Changing a minibinder against a BFN domain protein

A methionine sits in the middle of this binding site, on a helix of a BFN domain-containing protein from Desulfovibrionaceae. Around that helix lie a loop containing leucine and proline and strands that carry both nonpolar side chains and a glutamine.

Target sequence: MVEMKVYGLALDEDTQVPVLVLKDLAGNTVLPIWIGAMEAMAISLALNGVSLPRPMTHDLLLSTLQALDARVVGVDVVSLQDGTYYAEIQVRQGDALRRVDCRPSDGIALALRAEAPISVHEDVLAQAATDSLQETGTGGTPVLTTEDADKWSDMLEKLNVEETKYKM

Starting binder, 85 residues long: DEAERQMLKMLKLIEFQVEALVRQIEIAKAKGNEERKQYVKEELVAFTSVNLGDVRDDFPDHFGGKKGRKAVKKILKLVVKGLKQ

In silico complex, binder last:
């Protein structure tokens, strides 16, 4: 598992589809995940610190876990299958640790609110890099590595990261 | 006023996503992809309806105010632009 942080939200320059950009703590690896407008909105609210008078769905989910004396320990992106990313929410209740299947967008929206760590399995990073090298017509921007640091900077300039707090 | 500030932040985020959806519609039109174009039009309507409804319900005292009406009008002009594609 590689710990990553939300670097920001961007728009794919070619398609204008929202892109969730994850970056490892050292800054060597970037994982872009294409998401929908509703998912991007939920993440944007958290990234921009928007305070709402009523809980949105992900706030409600967190409050529900807290009412059951449970907490979010982390969110893991665990597999990539046929262009679909799978994630799990790690939930602790007393001595019990449970994993709950989710979309990465929902897990990450929850992790931001819970201030929980986000991690990506090495196999996911490897598979995403392979898929990007073969064809980008379905997935968009390729996964970059350390030796691609200049391409990383160039990709960020091409991605429209208007709402990010991590722009370099 | 803190409530007004939060409402305007949310409206700005809504506007950003609406602009992106309109551009997605324009791209689908330019590629001749009628199925994609219609799909994104439906997404635009659903996204806007849900999120503007949430703003109205969460900020009832400010939604109809001068700044609220201006921000909502800007968003609705973008929606009309997208739907006319």
């Amino acid at each position: 598992m590689v710990e990553m942080k939300v670097y920001g939200l961007a728009l794919d320059e070619d398609t204008q589809v929202p892109v969730l950009v994850l970056k490892d703590l050292a800054g060597n690896t970037v994982l872009p995940i294409w998401i929908g407008a509703m998912e991007a909105m939920a993440i944007s609210l958290a990234l921009n610190g928007v305070s709402l008078p009523r809980p949105m769905t992900h706030d409600l989910l967190l409050s529900t876990l807290q009412a059951l004396d449970a907490r979010v320990v982390g969110v893991d992106v665990v597999s990539l299958q046929d262009g679909t990313y799978y994630a799990e929410i790690q939930v602790r209740q007393g001595d019990a640790l449970r994993r709950v299947d989710c979309r990465p967008s929902d897990g990450i929206a929850l992790a931001l609110r819970a201030e929980a760590p986000i991690s990506v399995h090495e196999d996911v990073l490897a598979q995403a890099a392979t898929d990007s090298l073969q064809e980008t017509g379905t997935g968009g921007t390729p996964v970059l590595t350390t030796e691609d640091a200049d391409k990383w900077s160039d990709m960020l300039e091409k991605l429209n990261v208007e709402e990010t707090k991590y722009k370099m | 006023d803190e409530a007004e500030r939060q409402m305007l932040k949310m409206l700005k985020l809504i506007e950003f996503q609406v602009e992106a959806l309109v551009r997605q519609i324009e791209i689908a039109k330019a590629k001749g992809n009628e199925e994609r174009k219609q799909y994104v039009k439906e997404e635009l309507v659903a996204f806007t309806s849900v999120n503007l409804g949430d703003v109205r319900d969460d900020f009832p005292d400010h939604f109809g105010g001068k700044k609220g009406r201006k921000a909502v009008k800007k968003i609705l002009k973008l929606v009309v632009k997208g739907l006319k594609q």

Every structure and outcome here was computed, and none was measured in a binding experiment.

The starting binder met the site with two helices. M10, L13 and I14 from its first helix and F47 from its second gathered around that methionine, target M41. Each design was made from, and compared with, the best one so far, called the reference. Changes were carried forward only when a design became the new reference.

The first design made the change F47A, at a phenylalanine that rested against target A37, M38 and M41. It ranked far lower, and no reliable pose emerged. Alanine keeps only a methyl group, so the loss probably came from uncovering a broad nonpolar patch.

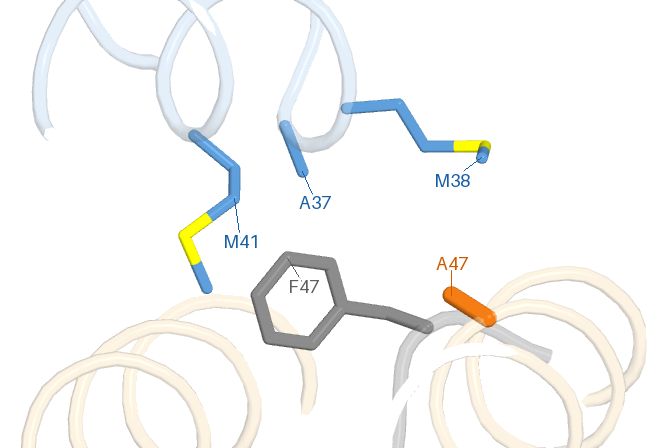
F47A beside target A37, M38 and M41, with the old side chain gray, the new one orange and target residues blue. Only one of the repeated predictions is pictured each time, with dashes for its possible hydrogen bonds; some don't hold up in repeat predictions, and the text doesn't count them.

I27Y/F47A paired the same change with a tyrosine at binder position 27, where isoleucine had touched target T15 and Q16. The pair was predicted to be strongly deleterious, and the binder could not be placed with confidence. Tyrosine did not make up for the missing ring, though its own effect remained unknown.

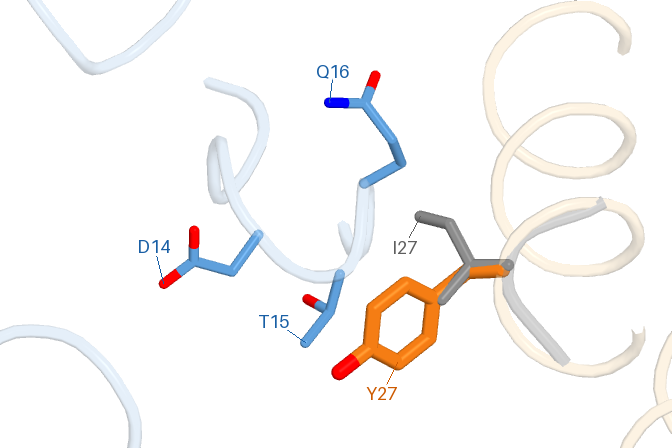
I27Y, laid onto the reference pose, near target D14, T15 and Q16.

F47H offered target A37, M38 and M41 a different ring in place of phenylalanine. This design ranked far worse, again without a dependable pose. Histidine is smaller and more polar, which suggests that a ring alone was not enough for these greasy side chains.

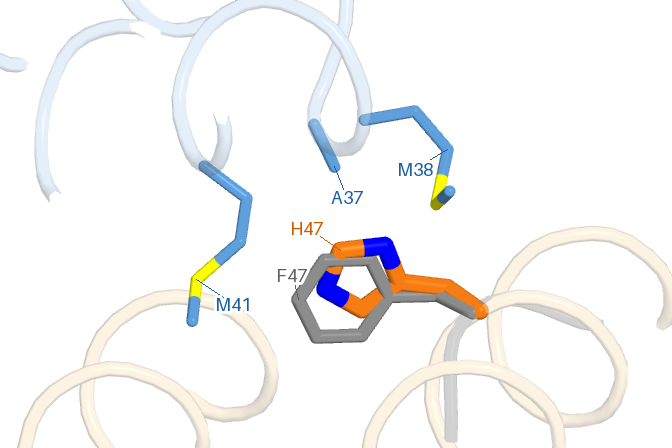
F47H, laid onto the reference pose, with target A37, M38 and M41.

R23M/F59W replaced an arginine that hydrogen-bonded to target Q16 and a loop phenylalanine that lay against target L52 and P53. It was predicted to diminish binding greatly, and its pose was uncertain. Methionine cannot reproduce the arginine's hydrogen bond, and tryptophan may have been too bulky, but neither change could be blamed separately.

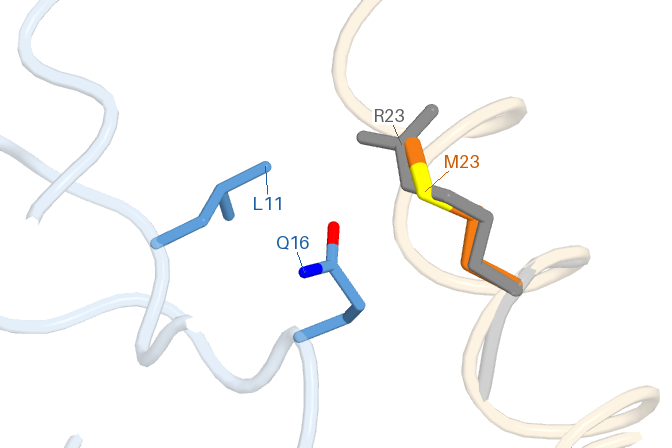
R23M, laid onto the reference pose, with target L11 and Q16.

In L21M/F47A, the alanine at binder position 47 came with a methionine replacing a leucine that touched target A37. The design ranked far lower and had no trustworthy pose. F47A had done as much alone, so this said little about L21M.

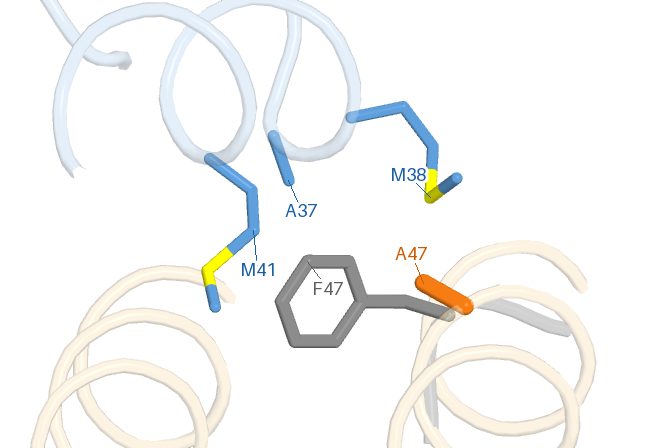
F47A from L21M/F47A, laid onto the reference pose, with target A37, M38 and M41.

R36E reversed the charge of a second-helix residue that only grazed target V17. It was predicted to bind worse. The glutamate made no lasting contact with the target, and so small a difference in contacts does not explain the result.

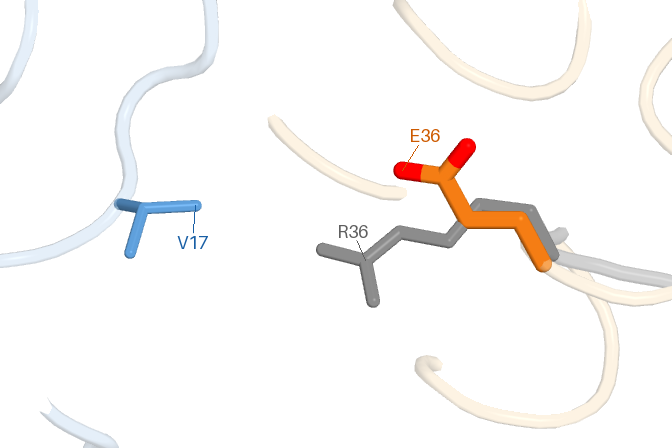
R36E with target V17.

Q17L put leucine in the first helix, where glutamine had brushed target P18, A37 and A40. The design ranked higher and became the reference. Leucine settled against target A40 and M41, although binder L13 lost its contact with target N48. A nonpolar side chain probably suited these surroundings better than an amide, which is costly to bury without hydrogen-bond partners.

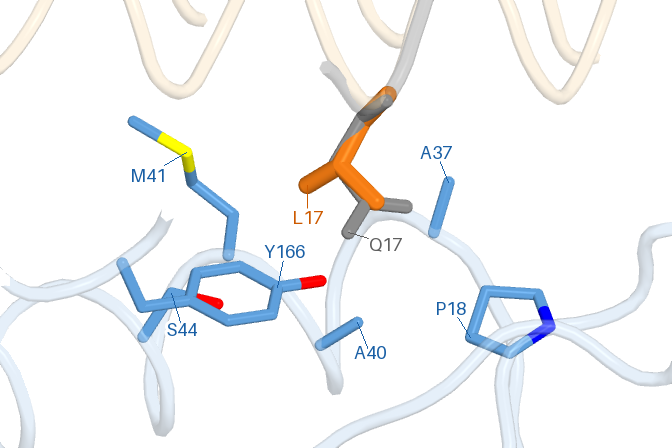
Q17L among target P18, A37, A40, M41 and S44.

K9W exchanged a lysine lying against target V50 for tryptophan. The change was predicted to be deleterious. The new ring reached target L45, N48, V50 and Y166, and its neighbours rearranged: binder M10 traded target M41 for L45 and L52, while binder Q6 and L13 lost packing against target S51 and L45, respectively. Those disturbances may have outweighed the added contacts.

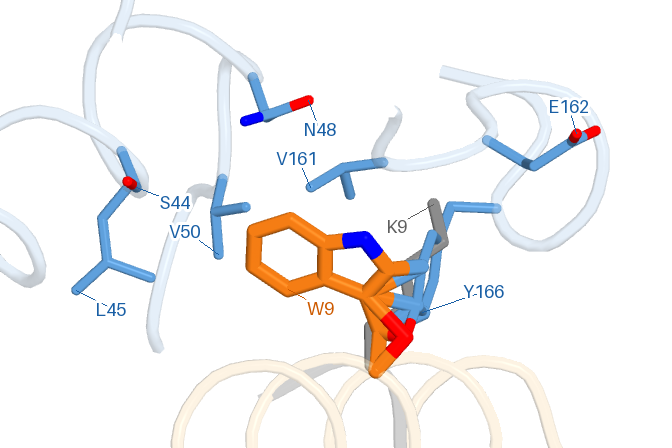
K9W with target L45, N48, V50 and Y166, the old binder laid onto the new pose.

F16H altered a phenylalanine that touched target L11. The predicted effect was neutral, and the reference stayed. Histidine kept no consistent contact with the target, suggesting that the phenylalanine had contributed little.

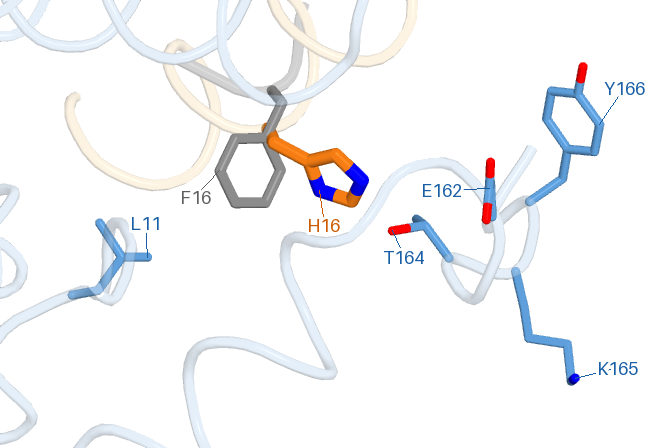
F16H near target L11, E162, K165 and Y166.

A20L enlarged an alanine that also faced target L11. This design was predicted to bind far worse. Leucine still touched target L11, but binder F16 no longer did. There was probably too little room for the larger side chain.

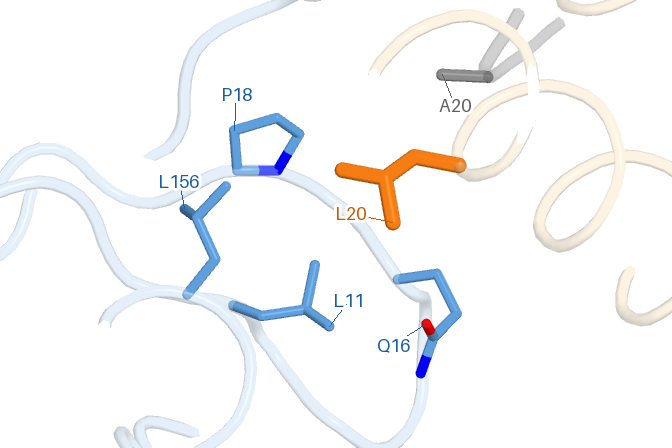
A20L with target L11, Q16, P18 and L156.

Q24H replaced a glutamine that lay against target Q16 and V17 and hydrogen-bonded to the backbone of that Q16. It ranked far worse. Histidine touched target T15 instead, and the hydrogen bond was gone. Its rigid ring likely could not put a polar atom where the flexible glutamine had.

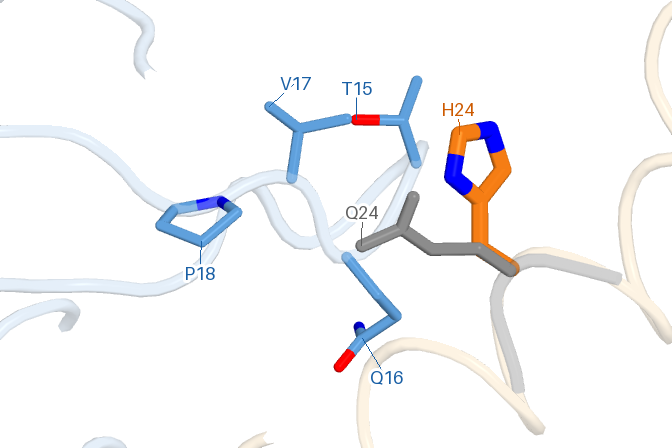
Q24H beside target T15, Q16, V17 and P18.

F16Y added a hydroxyl to the binder ring that touched target L11. The design ranked about level with the reference and was not kept. Tyrosine held that contact and also reached target M168, to no evident benefit. As with histidine, the position appeared tolerant.

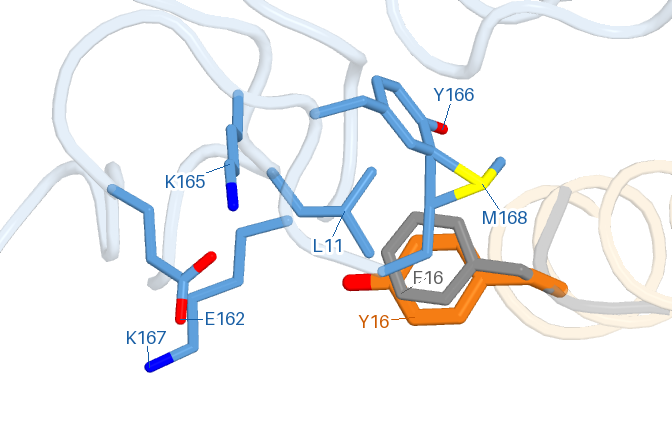
F16Y with target L11, Y166, K167 and M168.

M10W brought tryptophan to a position where methionine had met target M41. It was predicted to be neutral. The ring lay against target L45, L52 and M56 instead. Binder L13 and D58 gained contacts with target N48 and R54, respectively, while binder F59 lost target L52, so gains and losses may have cancelled.

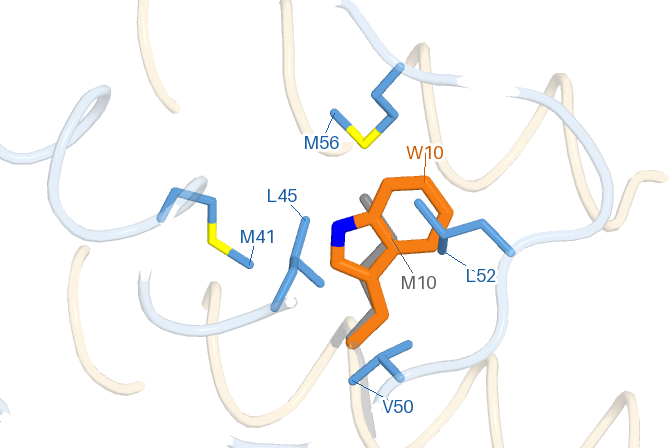
M10W with target M41, L45, L52 and M56, the old binder laid onto the new pose.

D58Q changed a second-helix aspartate that touched target P53. It was predicted to boost binding, and it joined Q17L in the reference. Glutamine stretched along target L52, P53 and R54 and hydrogen-bonded to the backbone of R54. Binder K9 also gained a hydrogen bond to the backbone of target N48, a residue that binder L13 touched once more. The longer side chain probably helped through its reach and its amide, which can donate a hydrogen bond where aspartate cannot.

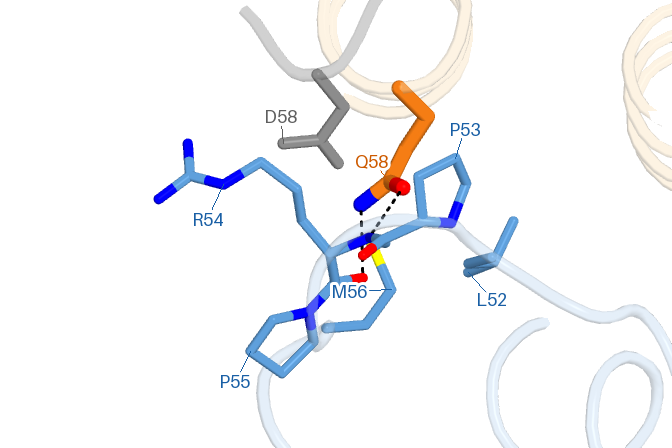
D58Q along target L52, P53, R54, P55 and M56.

L17F/D54E enlarged both the leucine against target A40 and M41 and an aspartate against target M56. The design ranked better and became the reference. The pose shifted, with phenylalanine covering target P18, A40, M41 and S44 while glutamate stayed on target M56. Fuller packing by the ring is a plausible reason, but the two changes came together and neither can take sole credit.

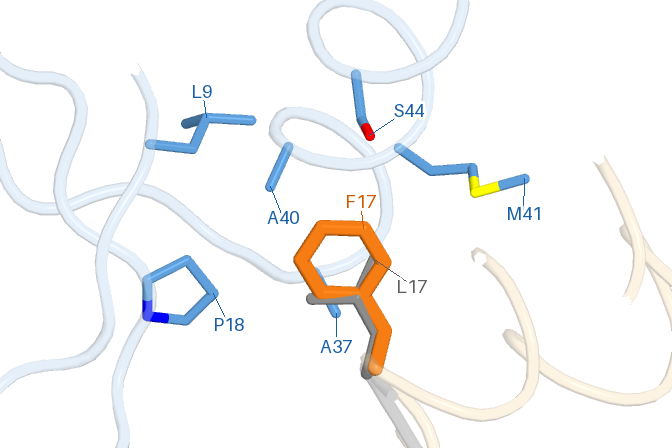
L17F among target L9, P18, A37, A40, M41 and S44.

K12V/F59M replaced a lysine that by then touched target E163 and Y166, along with the phenylalanine on target L52 and P53. It ranked about the same and was not carried forward. Valine made no persistent contact, and methionine kept only target P53. Binder M10 picked up target L52, perhaps in compensation, while binder I14 lost target M41.

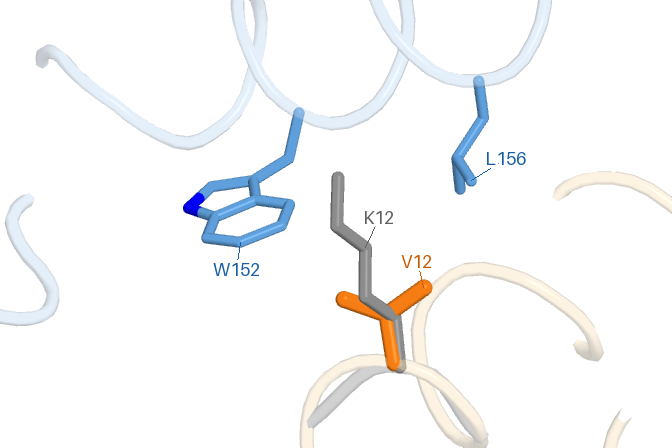
K12V with target W152 and L156, the old binder laid onto the new pose.

E54Q removed the charge from the glutamate beside target M56. Predicted binding was essentially unchanged, so glutamate remained. Glutamine made the same contact, which suggests that the negative charge mattered little here.

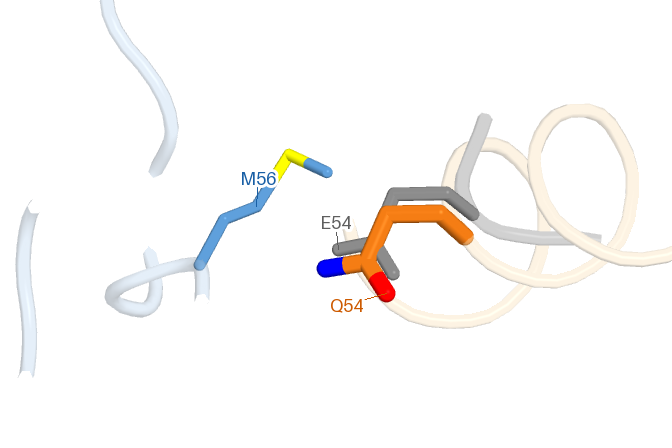
E54Q beside target M56.

F47D put aspartate in place of the ring covering target A37, M38 and M41. The design ranked lower. Aspartate retained only target M38, which binder N51 now touched as well. As with alanine and histidine, lost nonpolar packing was the likely cause. The drop was smaller than theirs, but the reference had changed, so it does not show that aspartate was the better substitute.

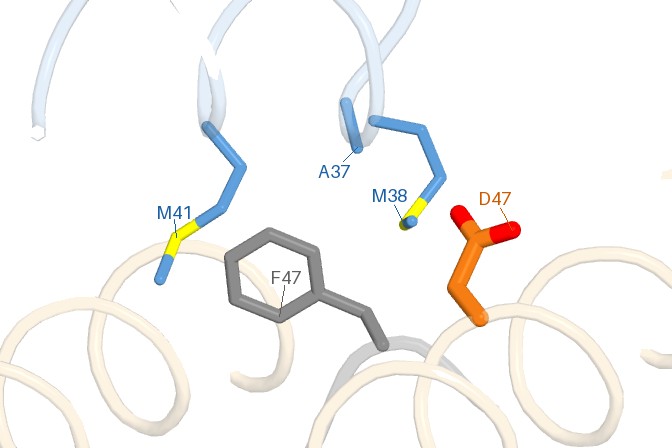
F47D with target A37, M38 and M41.

The best design overall was the one produced by L17F/D54E. It differed from the start by Q17F/D54E/D58Q, ranked far higher than the start, and had a confidently predicted interface.

Final binder sequence: DEAERQMLKMLKLIEFFVEALVRQIEIAKAKGNEERKQYVKEELVAFTSVNLGEVRDQFPDHFGGKKGRKAVKKILKLVVKGLKQ

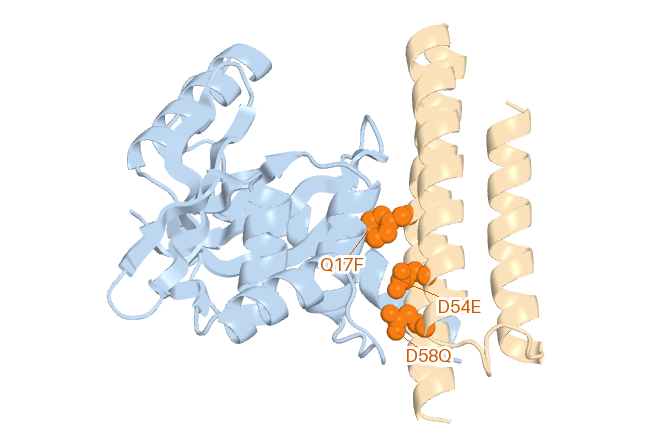
The final complex, with the target pale blue, the binder pale orange and the side chains that differ from the start as orange spheres.

The predictions favor a binder that covers the target helix around M41 with large nonpolar side chains. That means phenylalanine at binder position 47 and leucine or phenylalanine at 17, the latter tested only alongside D54E. On either side of this core, they favor glutamines at binder positions 24 and 58, which hydrogen-bonded to the backbone of target Q16 and R54. Binder position 20 is best kept small, and R23 is worth retaining as a precaution, since it was never changed alone.

There was more freedom at binder position 16, which accepted histidine or tyrosine, and at 54, where glutamate and glutamine ranked alike. M10W and K12V/F59M were also tolerated. The predictions argue against small or polar residues at binder position 47, bulk at 20, histidine at 24, glutamate at 36 and tryptophan at 9. Touching more of the target did not by itself raise a design's rank; the predictions favor nonpolar packing at the centre and well-placed hydrogen bonds at the edges.